# Tuning a minibinder for a Sphingomonas DUF6265 protein

The target is a DUF6265 domain-containing protein from Sphingomonas.

Target sequence: MLLLLASLTLDARQPDLGWLAGHWCTEPKNGTVICDSWAPMDKGVMHGKNISRTGGTVRTNETMTITVDELGMVFHAEPANQAPGDFRMATFDPAARSVTFEERSHDYPQRVRYRREGEKLLAEISMLDGSKAVRWTFHRTLE

Starting minibinder: KKPRLFFGVAALIRQFAAGDGDDEEEEEMFRSNRELFKEVLEELEEEGDDDERDQELIEALRKVLRKLEEAEQ

Backbone model:
Amino acid sequence: MLLLLASLTLDARQPDLGWLAGHWCTEPKNGTVICDSWAPMDKGVMHGKNISRTGGTVRTNETMTITVDELGMVFHAEPANQAPGDFRMATFDPAARSVTFEERSHDYPQRVRYRREGEKLLAEISMLDGSKAVRWTFHRTLE
Amino acid sequence: KKPRLFFGVAALIRQFAAGDGDDEEEEEMFRSNRELFKEVLEELEEEGDDDERDQELIEALRKVLRKLEEAEQ
Repeated sequence: MLLLLASLTLDARQPDLGWLAGHWCTEPKNGTVICDSWAPMDKGVMHGKNISRTGGTVRTNETMTITVDELGMVFHAEPANQAPGDFRMATFDPAARSVTFEERSHDYPQRVRYRREGEKLLAEISMLDGSKAVRWTFHRTLE
Repeated sequence: KKPRLFFGVAALIRQFAAGDGDDEEEEEMFRSNRELFKEVLEELEEEGDDDERDQELIEALRKVLRKLEEAEQ
């Protein structure tokens, strides 16, 4: 009986991050937009990318994944020109469409947060206590 | 240890460096992170890497820190 429950509960306890999927861009500033894009979860992984677009030039700033494993979800970031990092899901509030990923052993950042408000996606990185916060306000776009 | 600039923070730094400082919320976010950005700049300069992306970020950070100092005068 317990083995059946463990097998069947893997999907039932998996957080649903479907609200994060989409194309999300800042308002243009000085001719540049910054965009996050997230593919829907597929076979236990969501693929993401952060880009800048200035005029016709696109620059990839970072690639990311959110992967499901036996312990929950892991956010993996590969910034261009810097070492990658992993953060485990620490909080998940489906009613608020909010999620945090944390790794206390990093120097900076230690926390990654996403929150969706309608057609806005709010992103923040910081220390665990919220200090040194850097934030983006993204708006949903077609691409 | 070295701060990592995830999620396009480097792009945000370059964007702010190029702007004319007319967004109070953005400026306050940068001002409150001045020490983080000084630390990142010092580490980039210490590494001595001739990577073009690193040099571009160094120049942007210098400009941001200069803009923040000038705005406080």

All structures here are computer models, and every outcome is predicted from them rather than measured.

## The first helix and its leading loop

Problem: Binder G8 grazes target E62 and W136, while binder M29 rests on target V134 and R135. Does G8S with M29Q compromise predicted binding relative to the starting design?

Solution: Yes, it does. S8 hydrogen-bonds to target E62, and Q29 to the R135 backbone. Losing methionine's greasy contact may outweigh these bonds, but neither swap is isolated.

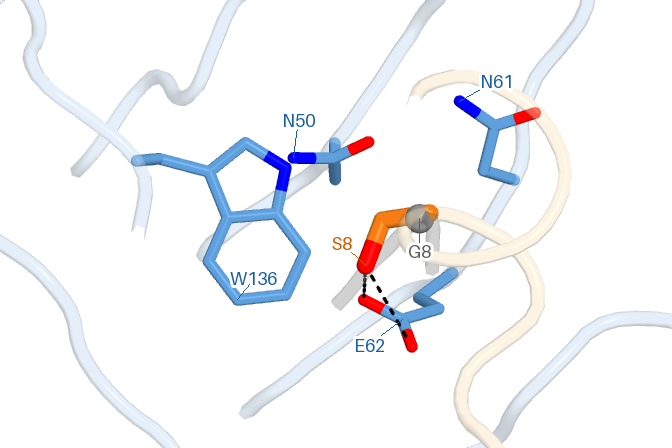
G8S beside target N50, N61, E62 and W136, with the old side chain gray, the new one orange and target residues blue. The close-ups each come from a single predicted structure, whose polar contacts are dashed; the description keeps to bonds found in a majority of the models.

Problem: Binder A11 sits against target I34, and binder A18 brushes target N30. Is the A11S, A18G variant predicted to bind weaker than the starting design, or stronger?

Solution: Weaker, the models predict. S11 keeps I34 and adds hydrogen bonds to target S52 and N61, while G18 bonds to N30 through its backbone. These gains don't explain the decline.

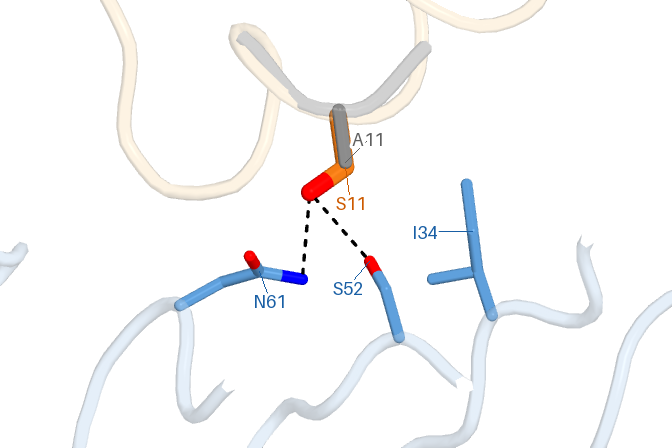
A11S with target I34, S52 and N61.

Problem: Binder F7 nestles among target E62, F75, V112 and I125, and binder A11 meets I34. Is predicted binding diminished with F7H and A11Y?

Solution: Yes, diminished. H7 shifts to target Y114 and W136, and Y11 trades I34 for T32 and S52. Binder Q15 and R53 lose hydrogen bonds, so the bulky tyrosine may be nudging the binder aside.

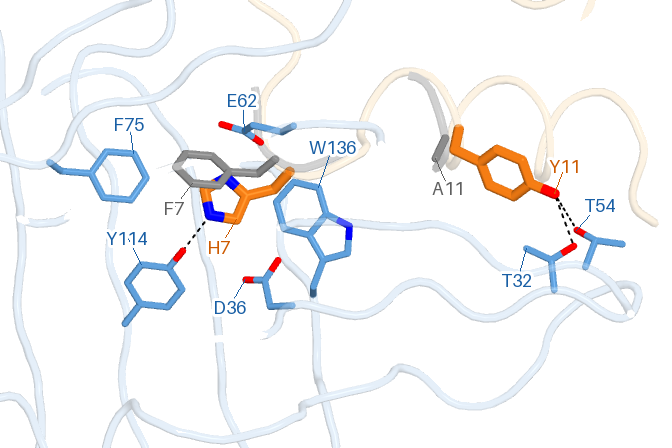
F7H and A11Y near target T32, E62, F75, Y114 and W136.

Problem: Binder K1 has no lasting contact, F6 lies on target A77, F87 and P109, and F7 occupies its largely hydrophobic pocket. Do K1R, F6P and F7Q compromise predicted binding?

Solution: No, they improve it, giving the best design so far. R1 stays free, and P6 meets target Y108 and P109. Q7 moves to target N61, P79, A80 and Q82, hydrogen-bonding to the last two. Proline may stiffen the loop while glutamine suits this more polar site, though the credit is shared.

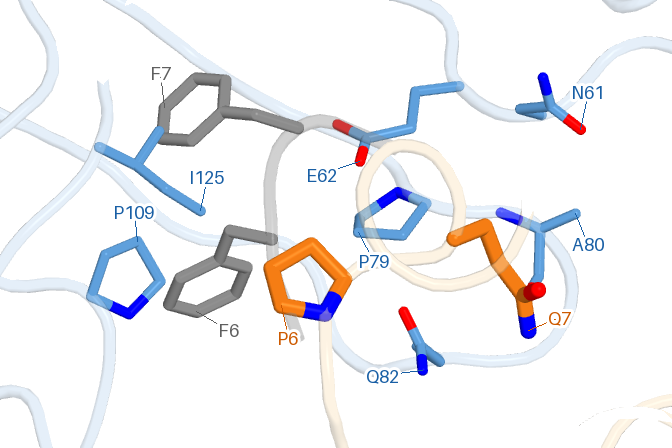
F6P and F7Q near target N61, A80, Q82 and P109, with the old binder overlaid on the new pose.

Problem: Binder Q7 hydrogen-bonds to target A80 and Q82, while binder R31 makes no regular contact. Would Q7M with R31K be expected to bind weaker than the best design so far, or stronger?

Solution: Weaker, most likely. M7 touches only target N61, and K31 remains free. Methionine cannot replace the amide's hydrogen bonding, which may explain the predicted loss.

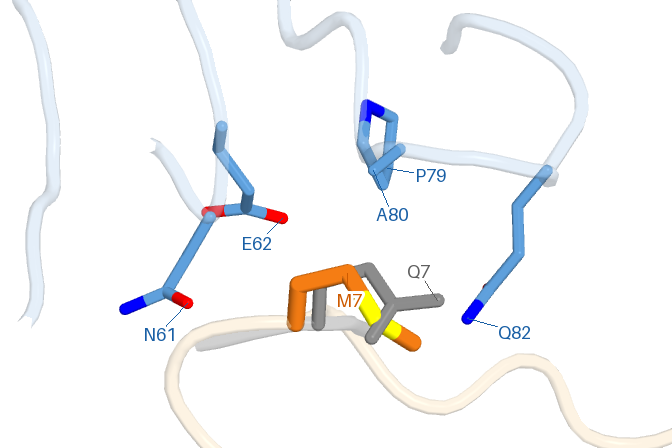
Q7M with target N61, P79, A80 and Q82.

## Across the three helices

Problem: Binder Q7 holds the target's A80 loop, L36 leans on target Y108 and K132, and R53 bonds to the target T60 backbone. Is predicted binding diminished with Q7M, L36N and R53S?

Solution: Yes, greatly. M7 enters the pocket at target V112 and I125, N36 keeps only Y108, and S53 bonds to N81. Binder V9 loses target I125 and V134, so filling the pocket may cost packing next door.

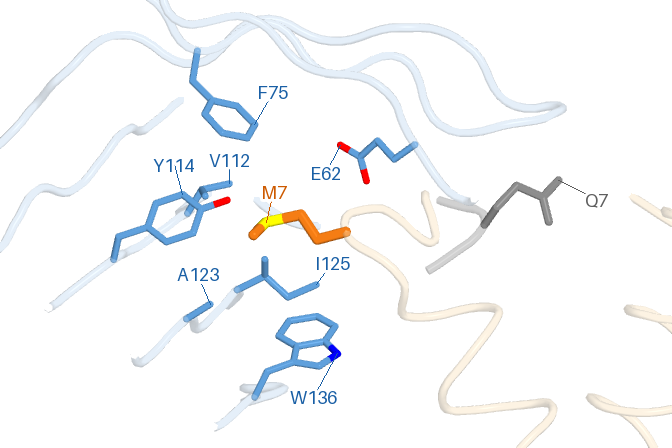
Q7M near target V112, Y114, I125 and W136, with the old binder overlaid on the new pose.

Problem: Binder L36 touches target Y108 and K132, and binder E56 forms a salt bridge with target R59. Does L36F with E56K compromise predicted binding?

Solution: No, it roughly matches the best design so far, which stays in place. F36 keeps both partners, while K56 loses the bridge. Either that bridge matters little or the larger ring compensates.

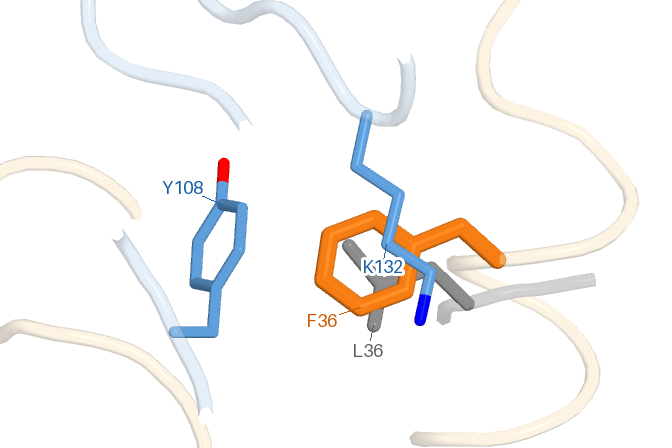
L36F against target Y108 and K132.

Problem: Binder R4 skims target Q82, Q15 touches target K29 and I34 and bonds to the T32 backbone, and N33 bonds to the target A133 backbone. Is the variant with R4K, Q15M and N33P predicted to bind weaker or stronger?

Solution: Much weaker, by prediction, with no reliable bound arrangement. Two hydrogen-bonding amides vanish and a proline enters the second helix, and any of these could be responsible.

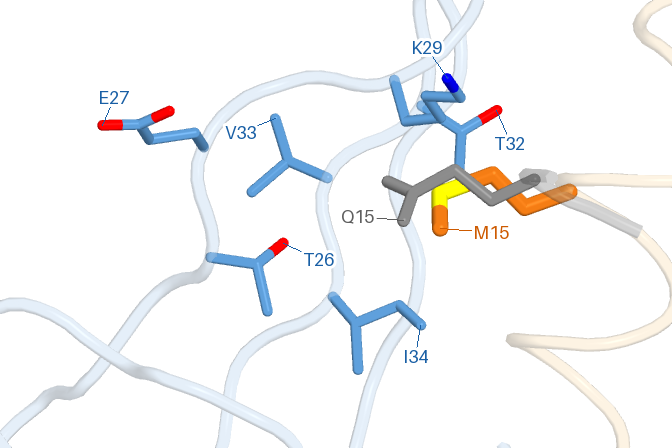
Q15M near target K29, T32 and I34.

Problem: Binder M29 covers target V134 and R135, L36 meets target Y108 and K132, and D51 grazes target N81. Is predicted binding diminished with M29F, L36I and D51L?

Solution: Yes, sharply, and the models cannot place the binder with confidence. A rigid ring may fit poorly where flexible methionine lay, but three simultaneous swaps leave the cause open.

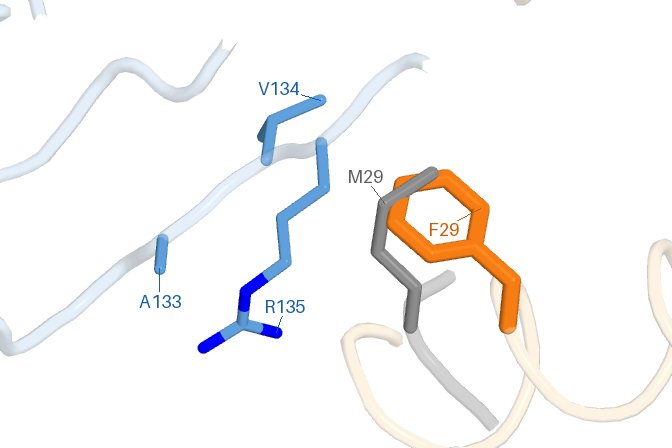
M29F beside target A133, V134 and R135.

Problem: Binder Q7 engages target A80 and Q82, and L36 contacts target Y108 and K132. Do Q7Y and L36R compromise predicted binding?

Solution: Yes, they do. Y7 settles among target F75, F87 and I125, and R36 forms a salt bridge with D107. Binder P6 loses target Y108 and Q15 loses I34, so the rearrangement may cost more than it earns.

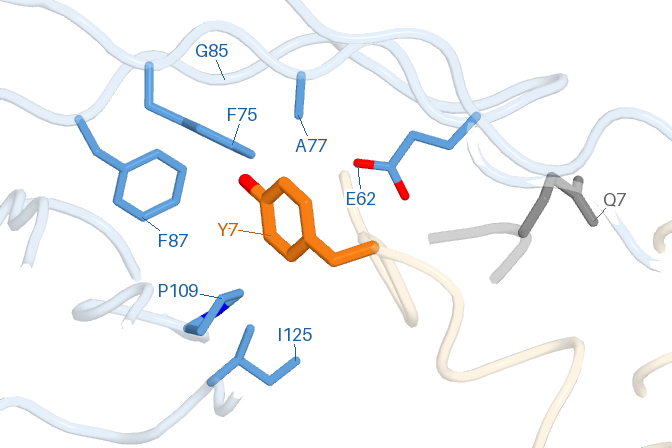
Q7Y among target E62, F75, F87 and I125, with the old binder overlaid on the new pose.

## The surface around target W136

Problem: Binder Q7 reaches target A80 and Q82, and the backbone of binder G8 bonds to target E62. Would Q7T with G8Y be expected to bind weaker or stronger?

Solution: Weaker, the models predict. T7 bonds to target N81 instead, and Y8 spreads over N50, E62 and W136. Binder P6 loses target Y108 and V9 loses V134, suggesting that the ring displaces its neighbours.

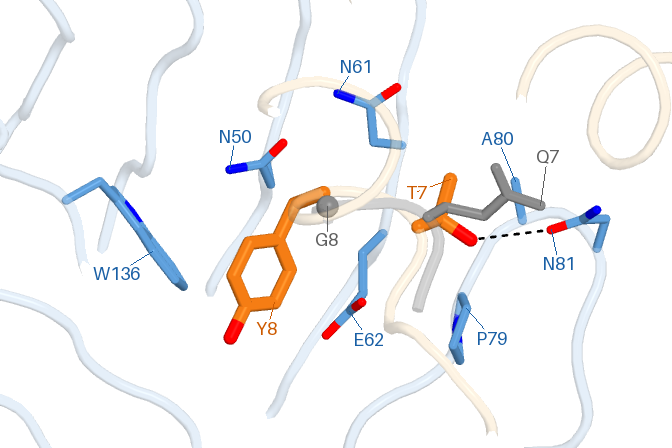
Q7T and G8Y with target N50, N61, E62, N81 and W136.

Problem: Binder L12 lies on target I34 and W136, M29 on V134 and R135, and L36 on Y108 and K132. Is predicted binding diminished with L12E, M29Y and L36D?

Solution: Yes, severely, and no dependable pose emerges. Two hydrophobic contacts become acids, which are costly to bury, though the tyrosine may contribute too.

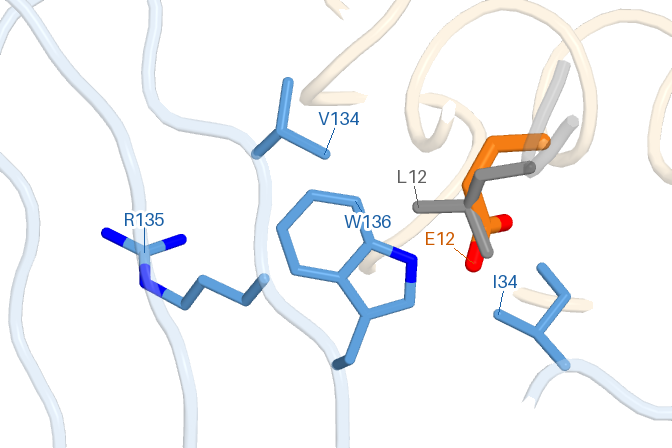
L12E near target I34, V134, R135 and W136.

Problem: Binder L12 spans target I34 and W136, R14 sits near the similarly charged target R59, and A18 bonds to target N30. Do L12W, R14Y and A18L compromise predicted binding?

Solution: Yes, they do. W12 keeps only W136, Y14 finds no stable partner, and L18 merely brushes N30. Removing the repulsion apparently cannot repay the lost contacts.

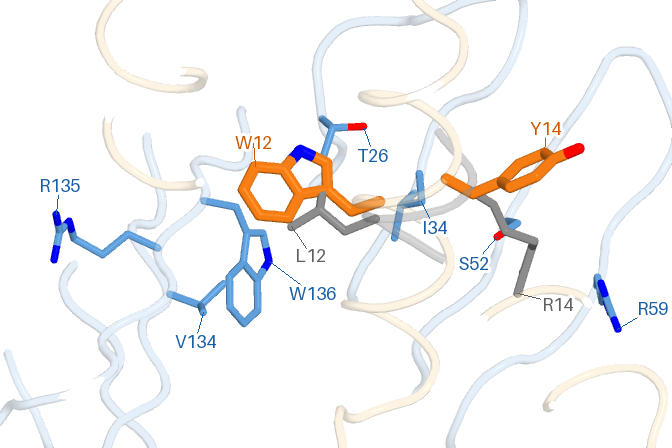
L12W and R14Y with target I34, R59 and W136.

Problem: Binder G8 offers target E62 a backbone hydrogen bond, and binder S32 has no regular partner. Is G8S with S32R predicted to bind weaker or stronger?

Solution: Stronger, by prediction, and this becomes the best design so far. S8 keeps that bond, adds another to E62 and touches target W136. R32 approaches the like-charged target R135, which explains no gain. Serine may be helping, but it lost in the first trial with a different companion and background.

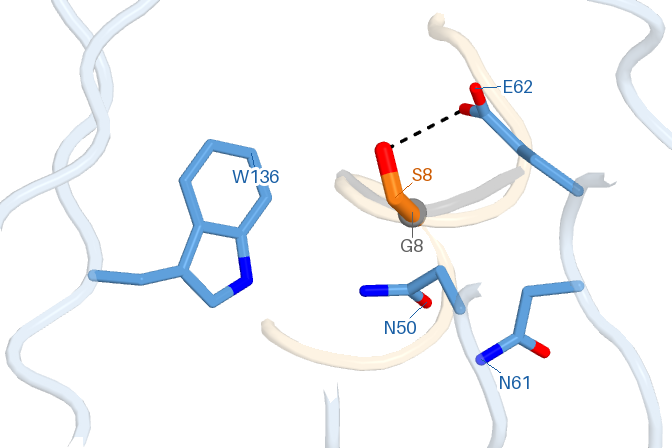
G8S with target N50, N61, E62 and W136.

## The target's 132–136 strand and flanking loops

Problem: Binder P3 grazes target D107, M29 covers target V134 and R135, and R53 bonds to the target T60 backbone beside R59. Is predicted binding diminished with P3I, M29Q and R53M?

Solution: No, it is about the same, and the swaps are not kept. I3 reaches target Y108 and K132, Q29 bonds to the R135 backbone, and M53 moves to A80 and N81. Binder Q7 loses hydrogen bonds, so gains and losses may cancel.

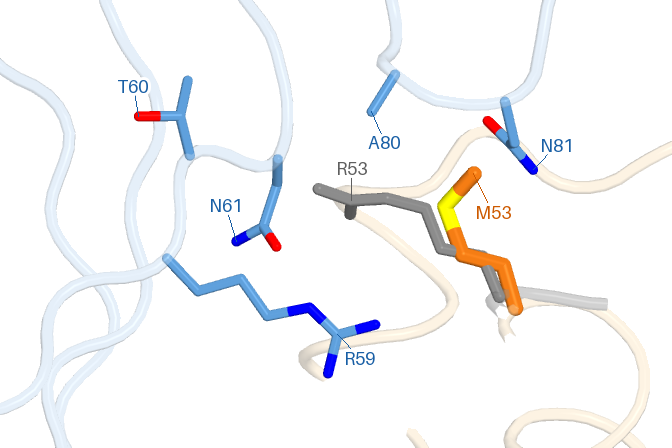
R53M near target R59, T60, A80 and N81.

Problem: Binder P3 skims target D107, L12 sits on target I34 and W136, and A18 brushes target N30. Do P3I, L12R and A18G compromise predicted binding?

Solution: No, they improve it, and all three carry forward. I3 meets target Y108, while G18 still just brushes N30. R12 keeps leucine's partners, adds target V134 and hydrogen-bonds to the R135 backbone. Arginine's greasy stem and polar tip plausibly serve both needs, although it is not tested alone.

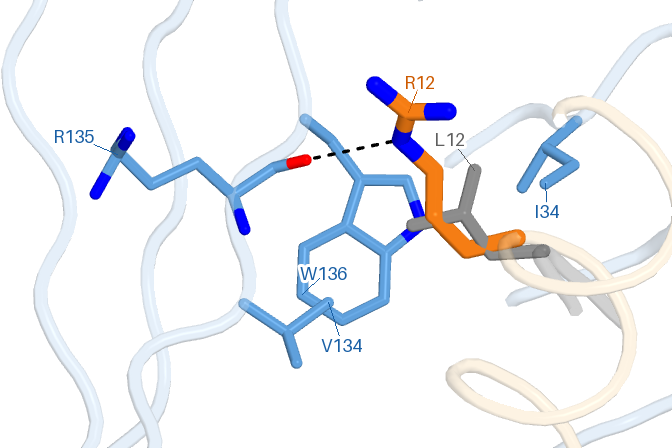
L12R with target I34, V134, R135 and W136.

Problem: Binder R12 spans target I34, V134 and W136 and bonds to the R135 backbone, while M29 covers V134 and R135. Would R12Q with M29E be expected to bind weaker or stronger?

Solution: Weaker, the models suggest. Q12 retains the hydrogen bond but none of the packing, and E29 gains a salt bridge with target R135. Polar contacts seem a poor substitute for covering this patch.

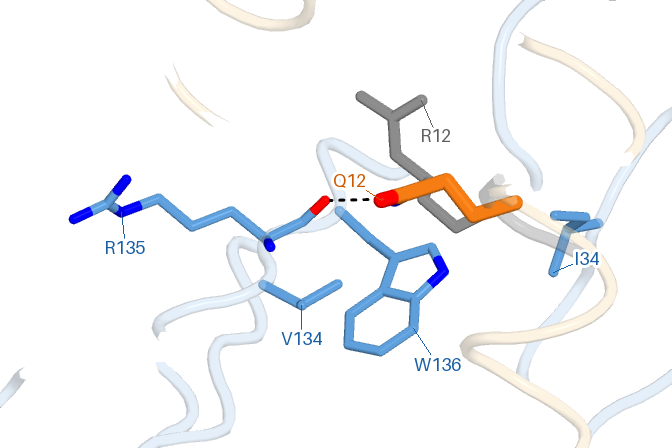
R12Q beside target I34, V134, R135 and W136.

Problem: Binder I3 touches target Y108, R12 stretches from target I34 to the R135 backbone, and G18 grazes target N30. Is predicted binding diminished with I3P, R12A and G18A?

Solution: Yes, diminished. P3 returns to target D107, A18 still grazes N30, and A12 reaches only W136. This fits a need for length at position 12, though the two reversions may matter too.

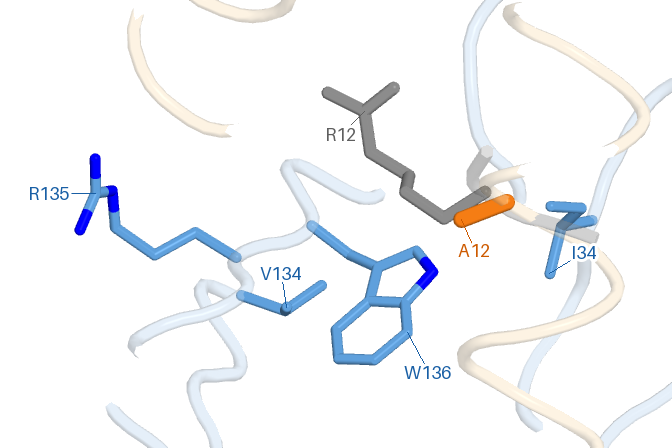
R12A with target I34, V134, R135 and W136.

Problem: Binder L5 rests on target Y108, Q7 now touches only target N61, and E25 skims target R135. Do L5T, Q7R and E25D compromise predicted binding?

Solution: Yes, heavily. T5 leaves Y108 and takes over binder R4's bond to target Q82, R7 bonds to A80 and Q82, and D25 loses contact. The contacts don't explain so large a drop.

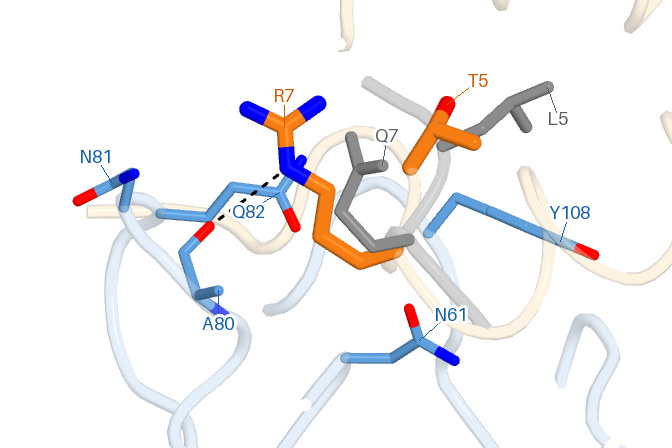
L5T and Q7R near target N61, A80, Q82 and Y108.

## What this target wants

The best design overall comes from the P3I, L12R, A18G trial and also carries K1R, F6P, F7Q, G8S and S32R. It is predicted to bind far better than the start, with a confidently modelled interface.

Final sequence: RKIRLPQSVAARIRQFAGGDGDDEEEEEMFRRNRELFKEVLEELEEEGDDDERDQELIEALRKVLRKLEEAEQ

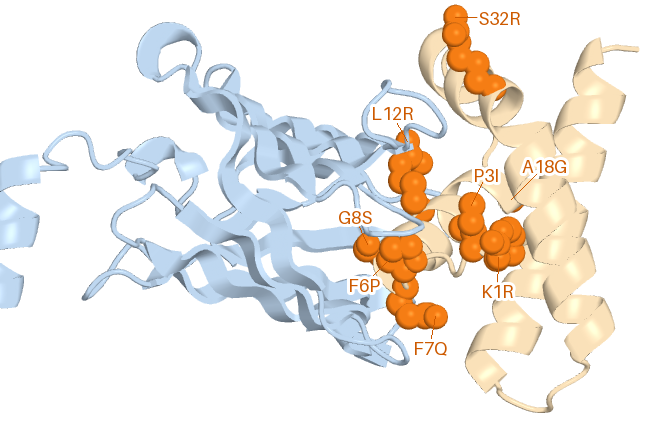
The final complex, with the target pale blue, the binder pale orange and side chains that differ from the start as orange spheres.

The predictions favor covering target I34, I125, V134 and W136 with binder V9, a small A11 and a long, polar-tipped R12. They favor nonpolar residues at binder positions 3, 5 and 6 against target Y108, glutamine at 7 and a small residue at 8. Binder Q15 and N33 supply hydrogen bonds to the target backbone, and M29 and a hydrophobic residue at 36 line the target's 132–136 stretch. Binder E26 pairs with target K29, and E52 and E56 with R59, though the E56 bridge may be dispensable.

The predictions disfavor variants with aromatic rings at binder positions 7, 8, 11, 12 or 29, acids at 12, 29 or 36, or proline at 33. Since swaps always come in groups, these are tendencies. Extra hydrogen bonds and salt bridges often fail to improve predicted binding when existing packing is lost.